# Shaping a minibinder against dihydropteroate synthase

A tryptophan flanked by alanines marks a helical patch on dihydropteroate synthase, a folate-pathway enzyme, here from Liquorilactobacillus. A 72-residue minibinder lays two helices across this patch. All structures and outcomes below are model predictions, and none comes from an experiment.

Target sequence: MIIQAASCKCKSRFFDQLTVEFSGSQAEITKLLGLLKQQNVCFSRAGKKVTAELATASLKRLLACWKTVFGTPSEDLEKILQDSRVFFKGRDFSFDVTTDPLIYSILNITPDSFYDGGVNADLKTVLQRVEQEISAGAAIFELGGKSSKPNFTEISAAEEWARIAPYIKELKKNFPGIILAVDSNTDSVVARALAAGVQIINDIDGFQSKKKLELVREYTPAVVTMFNGRNQAEQKPTFSTDLKDYFSNSIKKLQAHGLSAANIVIDPGVGFSNTKVLEFDLLKIRSVNLLAELNTPIMIAVSRKSFISKLLAVEPAERLLPTLLFENEMLQQGGRILRVHDVKETQQMIKVYQLCRQTLEVK

Starting binder: SRRRDDDEEDEKIEKKYRRFYKKYRQFFKELEELEKAGLKDSEEYRKLKRDFEKFEEKFFKVWEEYMDRKRR

Backbone model:
């Protein structure tokens, strides 16, 4: 039996569903239809061809049963499943994020991230939070030395680094297997972070500088590269096809400096649009389905962002529920790296997602 | 009193921390300037980097002590 997957995923709202065409003898088709009916899979038939919409769980089930029903393993199904996989890899870590999203925790340690600043937070409190978040399922912890508040005065590279350097040391000491990310667009800070053994660099400016690309070649880190609508002087809507073209070029550029697709997370840049036109952020949220065709992990970075309050007229303290709802929209489309403040609630959302996506109707 | 002795010790630790923090930033700035000047292969850069790494270890110990006492 010949088995082929559709080359375009943009018709499906659900990332893990593929249109699969089966071609074979009448006897093979009869056996196949039995398997598809057993799993309550929707299909259409035209002679010796069967077309079905299959979730990853259904495909895995078909592969597991295939040898028993047809007498041999299916190389075509194995290849389809293999080709559908999305990995996130870096130094000393490898995650299969095809169906299992990651929690990427924002560890807020800056002076202006708490009302008296990060300088006033004690080490014991930070370590207890990290321990709790590991237990709740956080895989990655991100540090940043710059303020996230609008109109905050720019700080020097020396200040930015001095704020995060001791935490990098202490976190590695207290949690030897911890995976650290640094959020910085500053070349010298990125250089120091990589030299200190940080595995992931998140650059909201998209790795445009020659120095950052040299560092990528030298250290081969995992990276998060973002479309920054403010840097692109975004005056018009950025459609999903424009984003796909942008990230296709970004991926090629980073790969030319030694990275694989699995080392590269793309971030659509929600919240980095012109604030007068809130649809720009919604368009980026909707873009994930088409961006998934690039076969790199996609970051979901909407947590508690101000566009939520502007769209829904809610106070900052009430952003959590809408955050989870927007994150779920992006998760269904194939977003996999959840950059979040609220690890416990995010884990609950992930569990609901997994239970629903893994439940099969099997007769 | 024990409270007064603790306040004096906290002030000494904070003063030491602020002095080390300032020096740590100065080391970083000097390294950054040499890097921007294309001097990463120079003897001046290599010496400064060694001095920075030695001071960094001291700074991290002072930082840890300061952060531990902040919540006591």
């Amino acid at each position: 039996m010949i088995i082929q997957a559709a080359s375009c995923k943009c018709k499906s709202r659900f990332f893990d569903q593929l249109t699969v065409e089966f071609s074979g003898s009448q006897a093979e088709i009869t056996k196949l239809l039995g398997l598809l009916k057993q799993q309550n899979v929707c299909f259409s038939r035209a002679g010796k061809k069967v077309t079905a919409e299959l979730a990853t769980a259904s495909l895995k089930r078909l592969l597991a049963c295939w040898k028993t029903v047809f007498g041999t393993p299916s190389e075509d199904l194995e290849k389809i499943l293999q080709d559908s996989r999305v990995f996130f890899k870096g130094r000393d870590f490898s995650f299969d994020v095809t169906t299992d999203p990651l929690i990427y925790s924002i560890l807020n340690i800056t002076p202006d991230s708490f009302y008296d600043g990060g300088v006033n937070a004690d080490l014991k409190t930070v370590l207890q939070r990290v321990e709790q978040e590991i237990s709740a399922g956080a895989a990655i912890f991100e540090l940043g030395g710059k303020s996230s508040k609008p109109n905050f005065t720019e700080i020097s590279a020396a200040e930015e680094w001095a704020r995060i350097a001791p935490y990098i040391k202490e976190l590695k000491k207290n949690f030897p297997g911890i995976i650290l990310a640094v959020d910085s667009n500053t070349d010298s800070v990125v250089a120091r972070a990589l030299a200190a053994g940080v595995q992931i660099i998140n650059d909201i400016d998209g790795f445009q500088s020659k120095k950052k690309l040299e560092l990528v070649r030298e250290y081969t880190p995992a990276v998060v590269t973002m479309f920054n609508g403010r840097n692109q002087a975004e005056q018009k809507p950025t459609f999903s096809t424009d984003l796909k073209d942008y990230f296709s070029n970004s991926i090629k550029k980073l790969q030319a400096h030694g990275l694989s697709a699995a080392n590269i997370v793309i971030d659509p840049g929600v919240g980095f649009s012109n604030t007068k036109v809130l649809e720009f952020d919604l368009l980026k949220i909707r873009s994930v389905n088409l961006l998934a065709e690039l076969n790199t992990p996609i970051m979901i970075a909407v947590s508690r962002k101000s566009f939520i309050s502007k769209l829904l007229a809610v106070e900052p303290a009430e952003r959590l529920l809408p955050t989870l709802l927007f994150e779920n929209e992006m998760l269904q489309q194939g977003g996999r790296i959840l950059r979040v403040h609220d690890v416990k609630e995010t884990q609950q959302m992930i569990k609901v997602y997994q239970l629903c996506r893994q439940t099969l109707e099997v007769k | 009193s024990r409270r007064r002795d603790d306040d004096e010790e906290d002030e000494k630790i904070e003063k030491k921390y602020r002095r080390f923090y300032k020096k740590y930033r100065q080391f970083f700035k000097e390294l950054e300037e040499l890097e921007k000047a294309g001097l990463k292969d120079s003897e001046e850069y290599r010496k400064l980097k060694r001095d920075f790494e030695k001071f960094e270890e001291k700074f991290f110990k002072v930082w840890e002590e300061y952060m531990d006492r902040k919540r006591r």

Each step alters the best design so far and is compared with it. Substitutions are always in the binder.

## Step 1

Q: On helix 1, R25 forms a salt bridge with target E159, and F28 lies against target A157, A158, W161, S188 and R192. On helix 2, K70 hydrogen-bonds to the backbone of target V119. Are R25F, F28V and K70L predicted to harm or help the complex?

A: They are very harmful, and the starting design stays. No reliable binding mode emerges. Removing two polar anchors and a broad aromatic contact could explain this, though their effects cannot be separated.

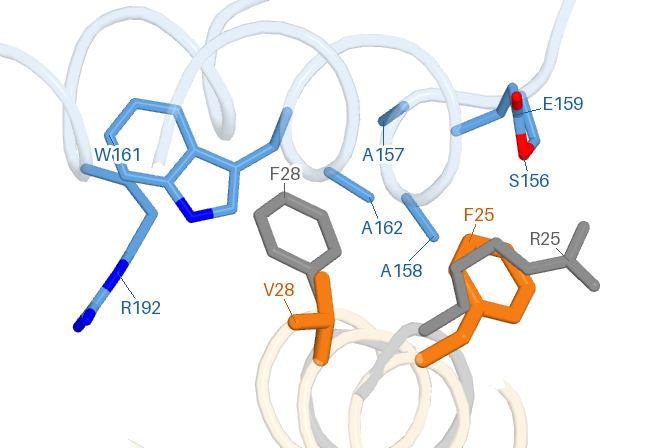
F28V and R25F, overlaid on the earlier pose near target E159, W161 and R192, with old side chains gray, new ones orange and target residues blue. Here and below, any dashes link polar atoms that lie close in one sampled model; only those that persist from model to model count as bonds in the text.

## Step 2

Q: Binder F28 sits beside target W161, F60 covers target A165, P166 and K169, and E64 pairs with target K173. How do F28Y, F60M and E64S alter the modelled interaction?

A: It is diminished, so the variant is dropped. Y28 hydrogen-bonds to target W161 but leaves A157 and S188, while binder Y24 loses its own bond to W161. M60 gives up target A165, and S64 trades its salt bridge for a hydrogen bond to target E170. The new bonds apparently do not repay the losses.

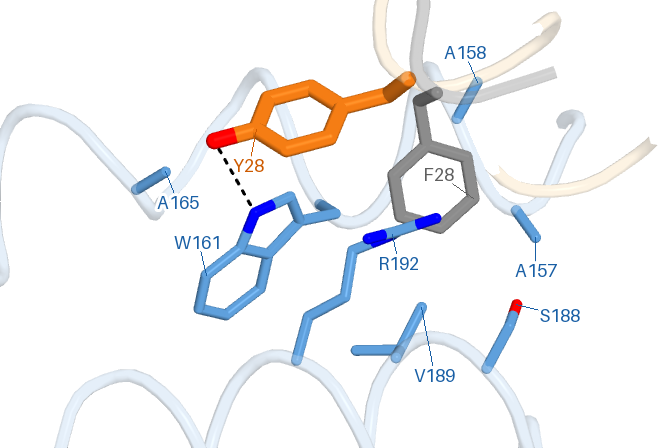
F28Y beside target A158, W161 and R192.

## Step 3

Q: Binder R25 touches target A158, E159 and A162, while F27 and K49 have no stable contacts. With R25K, F27L and K49M, does predicted affinity rise or fall?

A: It rises, and all three substitutions carry forward. K25 keeps the salt bridge to target E159, L27 stays off the target, and M49 grazes target R192. Removing a positive charge near that arginine may help, but no substitution is tested alone.

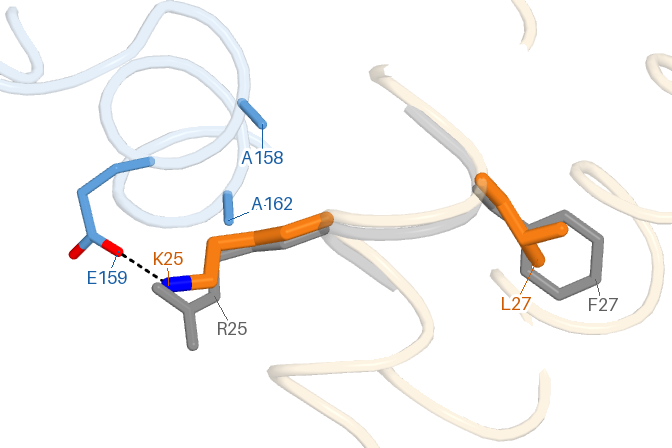
R25K and F27L, with target A158, E159 and A162.

## Step 4

Q: Binder I13 makes no lasting contact, while W63 on helix 2 rests on target L123, P166 and Y167. Are I13V and W63F computed to be harmful or helpful?

A: Helpful, and both are kept. V13 remains off the interface, and F63 retains target P166 and Y167. Binder M67 now meets target L123, and Y24 reaches target A165. The smaller ring may let the helices settle more snugly, although I13V could also contribute.

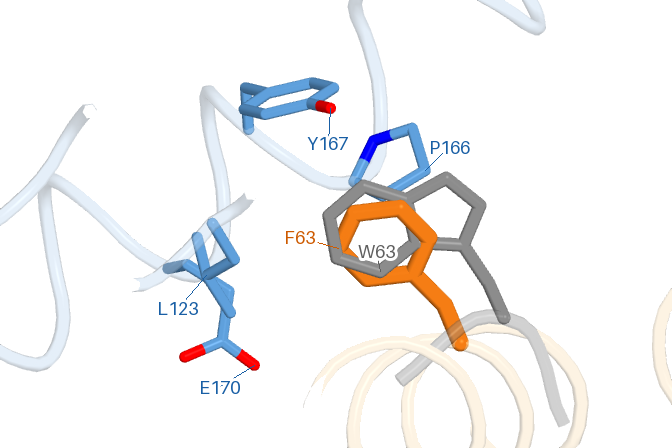
W63F among target L123, P166, Y167 and E170.

## Step 5

Q: Binder R71, at the end of helix 2, now leans on target K124, while E14 and F55 lack steady contacts. What do E14A, F55M and R71S do to the predicted interaction?

A: They enhance it, and this becomes the best design so far. S71 still touches target K124, while A14 and M55 stay clear. Serine may spare the binder a repulsion from that lysine, and alanine may steady helix 1.

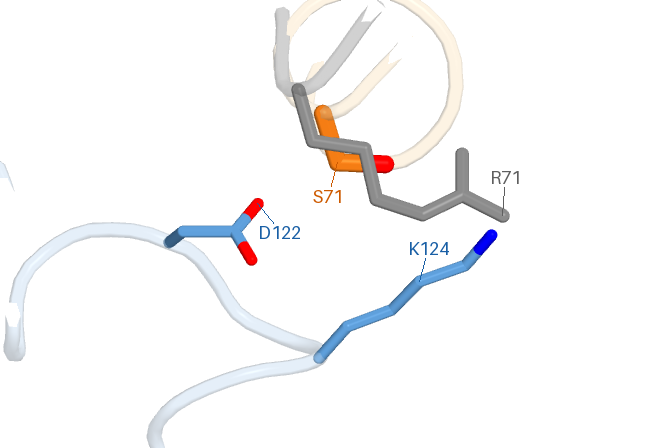
R71S near target D122 and K124.

## Step 6

Q: Binder D5 and L31 on helix 1, and E53 on helix 2, have no firm contact with the target. Does the D5E, L31A, E53Y variant gain or lose predicted affinity?

A: Neither; it is about unchanged, and the variant is not kept. A31 brushes target R192, Y53 brushes target R192 and A195, and E5 stays away. Such glancing contacts probably bury too little surface to matter.

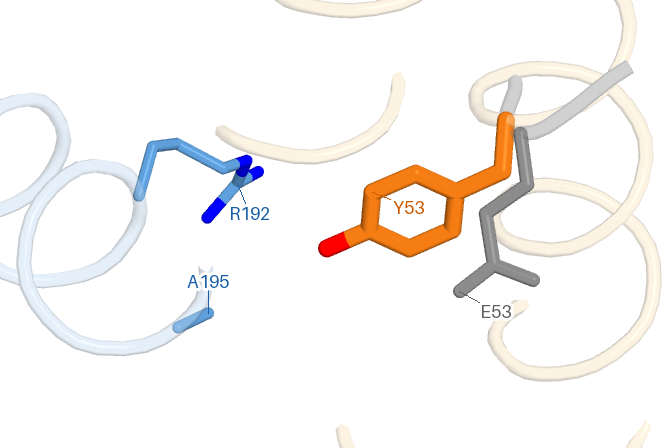
E53Y near target R192 and A195.

## Step 7

Q: K40, in the binder's loop, lies near the like-charged target K211, while E53 and E65 have no regular partners. In the model, are K40E, E53Y and E65K harmful or helpful?

A: Roughly neutral, so none is adopted. E40 forms a salt bridge with target K211, Y53 skims target R192 and A195, and K65 touches nothing consistently. Binder F63 loses target L123. The new charge pair may be worth little in a loop, where water can compete for it.

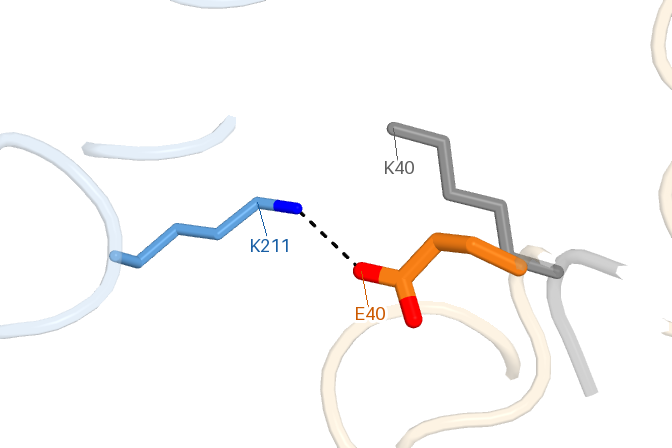
K40E with target K211.

## Step 8

Q: Binder Y24 stacks against target W161, hydrogen-bonds to it and touches A162. Binder F59 rests on target P166, and S71 on target K124. How do Y24M, F59M and S71E change the computed interaction?

A: It is greatly diminished, and the variant is discarded. M24 keeps only target A162, while M59 and E71 lose contact. New contacts from helix 1 to target F114 and Y115 do not compensate. Flexible methionines probably cover the tryptophan and proline less well than flat rings.

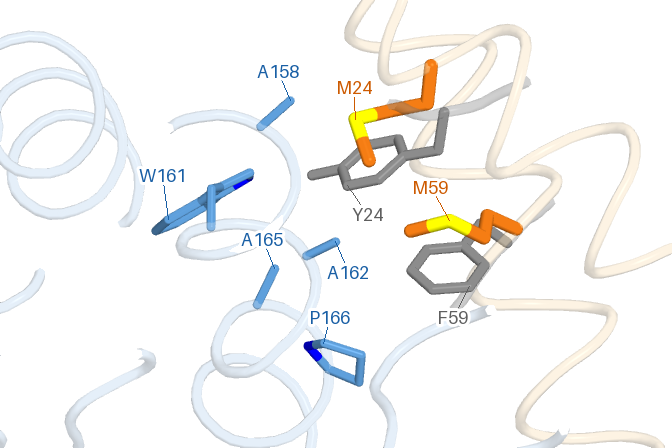
Y24M and F59M around target W161, A162 and P166.

## Step 9

Q: Binder F28 spans target W161 and R192, M49 grazes R192, and F59 meets target P166. Do F28I, M49E and F59W raise or lower expected affinity?

A: They lower it sharply and are rejected. The model cannot place the binder with confidence. Isoleucine may be too short to fill the space at 28, and tryptophan may fit poorly at 59.

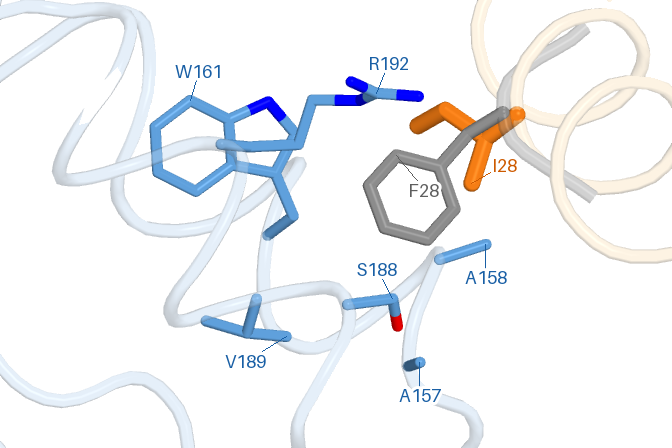
F28I, overlaid on the earlier pose near target W161, S188 and R192.

## Step 10

Q: Binder K25 pairs with target E159, F28 lies beside target W161, and E64 bridges to target K173 next to E170. Are K25R, F28Q and E64Q predicted to help or harm?

A: They are severely harmful and are left behind. No dependable pose is found. The starting design binds in the model with R25, so suspicion falls on the lost ring at 28 and the lost charge at 64.

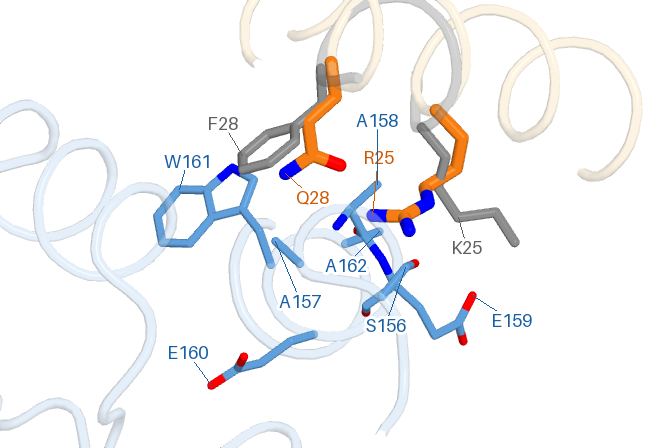
F28Q and K25R, overlaid on the earlier pose near target A158, E159 and W161.

## Step 11

Q: Binder A14 is off the interface, K25 bridges to target E159, and S71 touches target K124. How do A14E, K25R and S71R, all returns to starting residues, alter the predicted interaction?

A: It is diminished, and the best design so far stands. E14 makes no stable contact, and R25 matches the lysine's contacts. R71 reaches target D122 but brings its positive charge close to K124. That repulsion is a plausible cause, though it is not isolated.

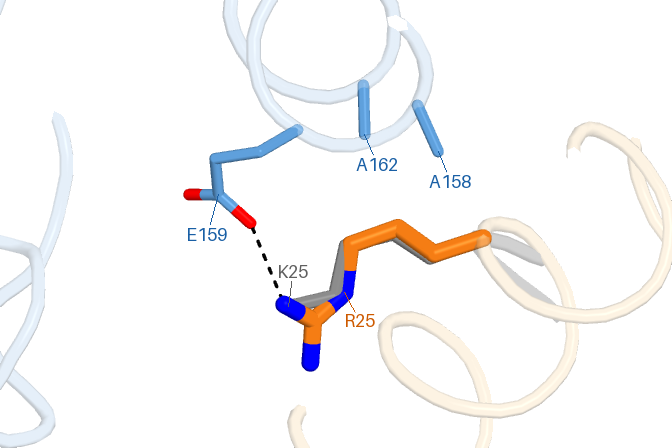
K25R with target A158, E159 and A162.

## Step 12

Q: Binder F28 covers the surface around target W161, E64 pairs with target K173, and S71 meets target K124. With F28T, E64M and S71A, is predicted affinity gained or lost?

A: Much is lost, and the variant is set aside. Its placement is uncertain. Threonine likely leaves a gap where the ring was, and methionine cannot form the salt bridge.

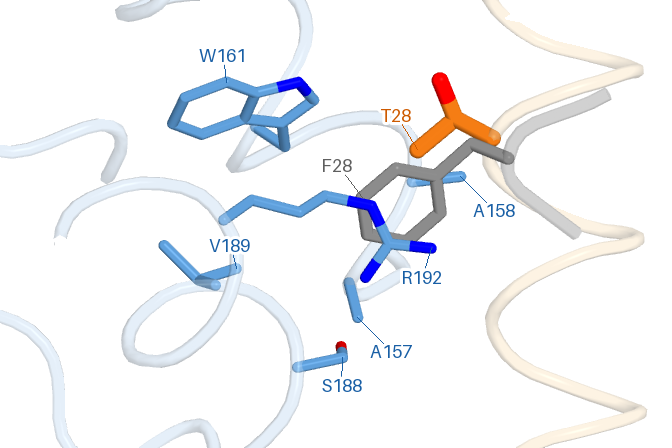
F28T near target A157, W161 and R192.

## Step 13

Q: Binder E32 hydrogen-bonds to target S188, F59 contacts target P166, and E64 bridges to target K173. Are E32Q, F59M and E64I harmful or helpful to the modelled complex?

A: Very harmful, so none carries forward. The binder has no trustworthy pose even with F28 intact, which suggests that at least one of these positions also matters.

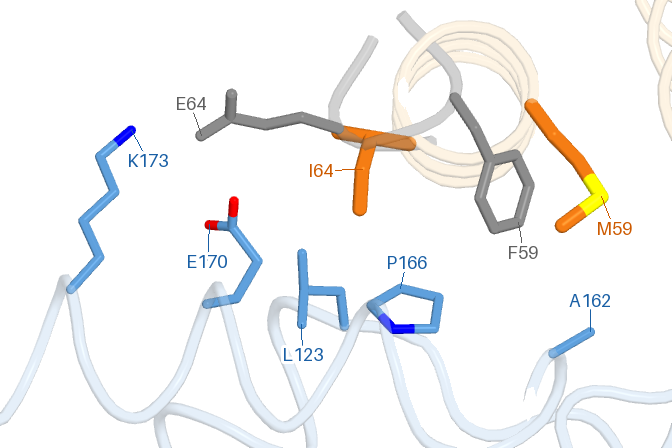
E64I and F59M near target P166, E170 and K173.

## Step 14

Q: Binder E32 bonds to target S188, while F59 and F60 share target P166, with F60 extending to A165 and K169. How do E32L, F59H and F60G affect the predicted interaction?

A: It is strongly diminished, and the variant is dropped. No convincing complex forms. Leucine cannot make the side-chain hydrogen bond, histidine is more polar than phenylalanine, and glycine removes packing and may loosen helix 2.

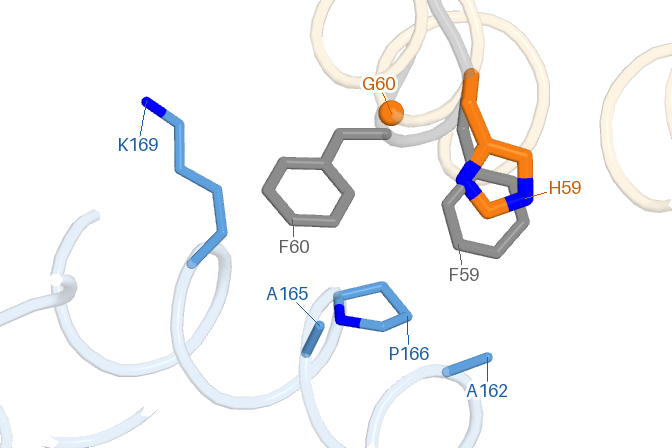
F59H and F60G, overlaid on the earlier pose near target A165, P166 and K169.

## Step 15

Q: Binder E32 contacts target S188, F52 lies against target R192, and F60 covers target P166. Does the E32I, F52Y, F60D variant gain or lose computed affinity?

A: It loses heavily and is not kept. The binder moves elsewhere: I32 and Y52 touch target F239, Y52 hydrogen-bonds to target T275, and D60 pairs with target K276. Aspartate probably suits the original nonpolar patch poorly, and the new contacts seem a weak replacement.

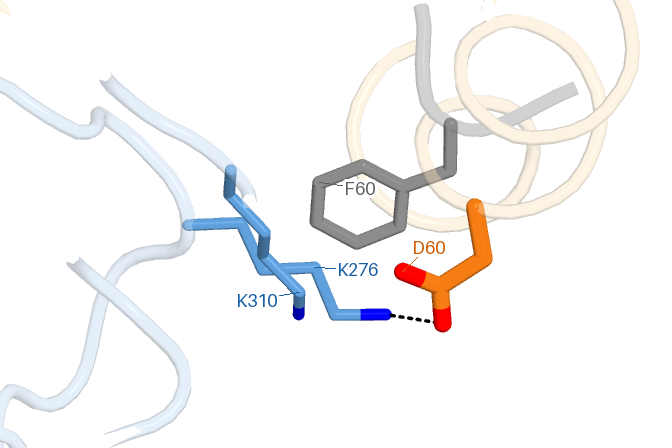
F60D near target K276 and K310, with the two binders superimposed.

## What this target wants

The best design overall comes from step 5, and its confidently modelled interface is predicted to be far better than the starting one. It carries I13V, E14A, R25K, F27L, K49M, F55M, W63F and R71S.

Final binder: SRRRDDDEEDEKVAKKYRRFYKKYKQLFKELEELEKAGLKDSEEYRKLMRDFEKMEEKFFKVFEEYMDRKSR

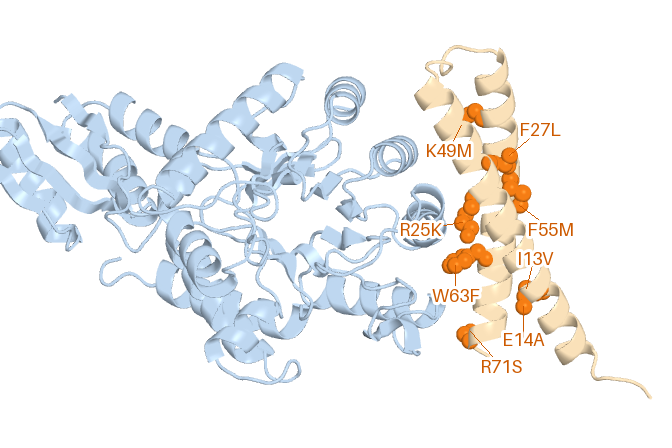
The final complex, with the target pale blue, the binder pale orange and side chains that differ from the start as orange spheres.

The predictions favor aromatic rings over the target's nonpolar patch: binder Y24 and F28 around target W161, and binder F59, F60 and F63 around target P166. Phenylalanine appears preferable to tryptophan at 63. Every variant replacing 24, 28, 59 or 60 fares worse, though always with other substitutions present.

Around those rings, the models favor keeping polar partners: binder Y21 (never varied) and K25 for target E159, binder E32 for target S188, and binder E64 for target K173. A small neutral residue at 71 appears to suit target K124.

The predictions argue against trading the central rings for small, flexible or polar side chains, and against placing a positive charge beside target K124. Glancing contacts and an extra loop salt bridge bring no evident gain.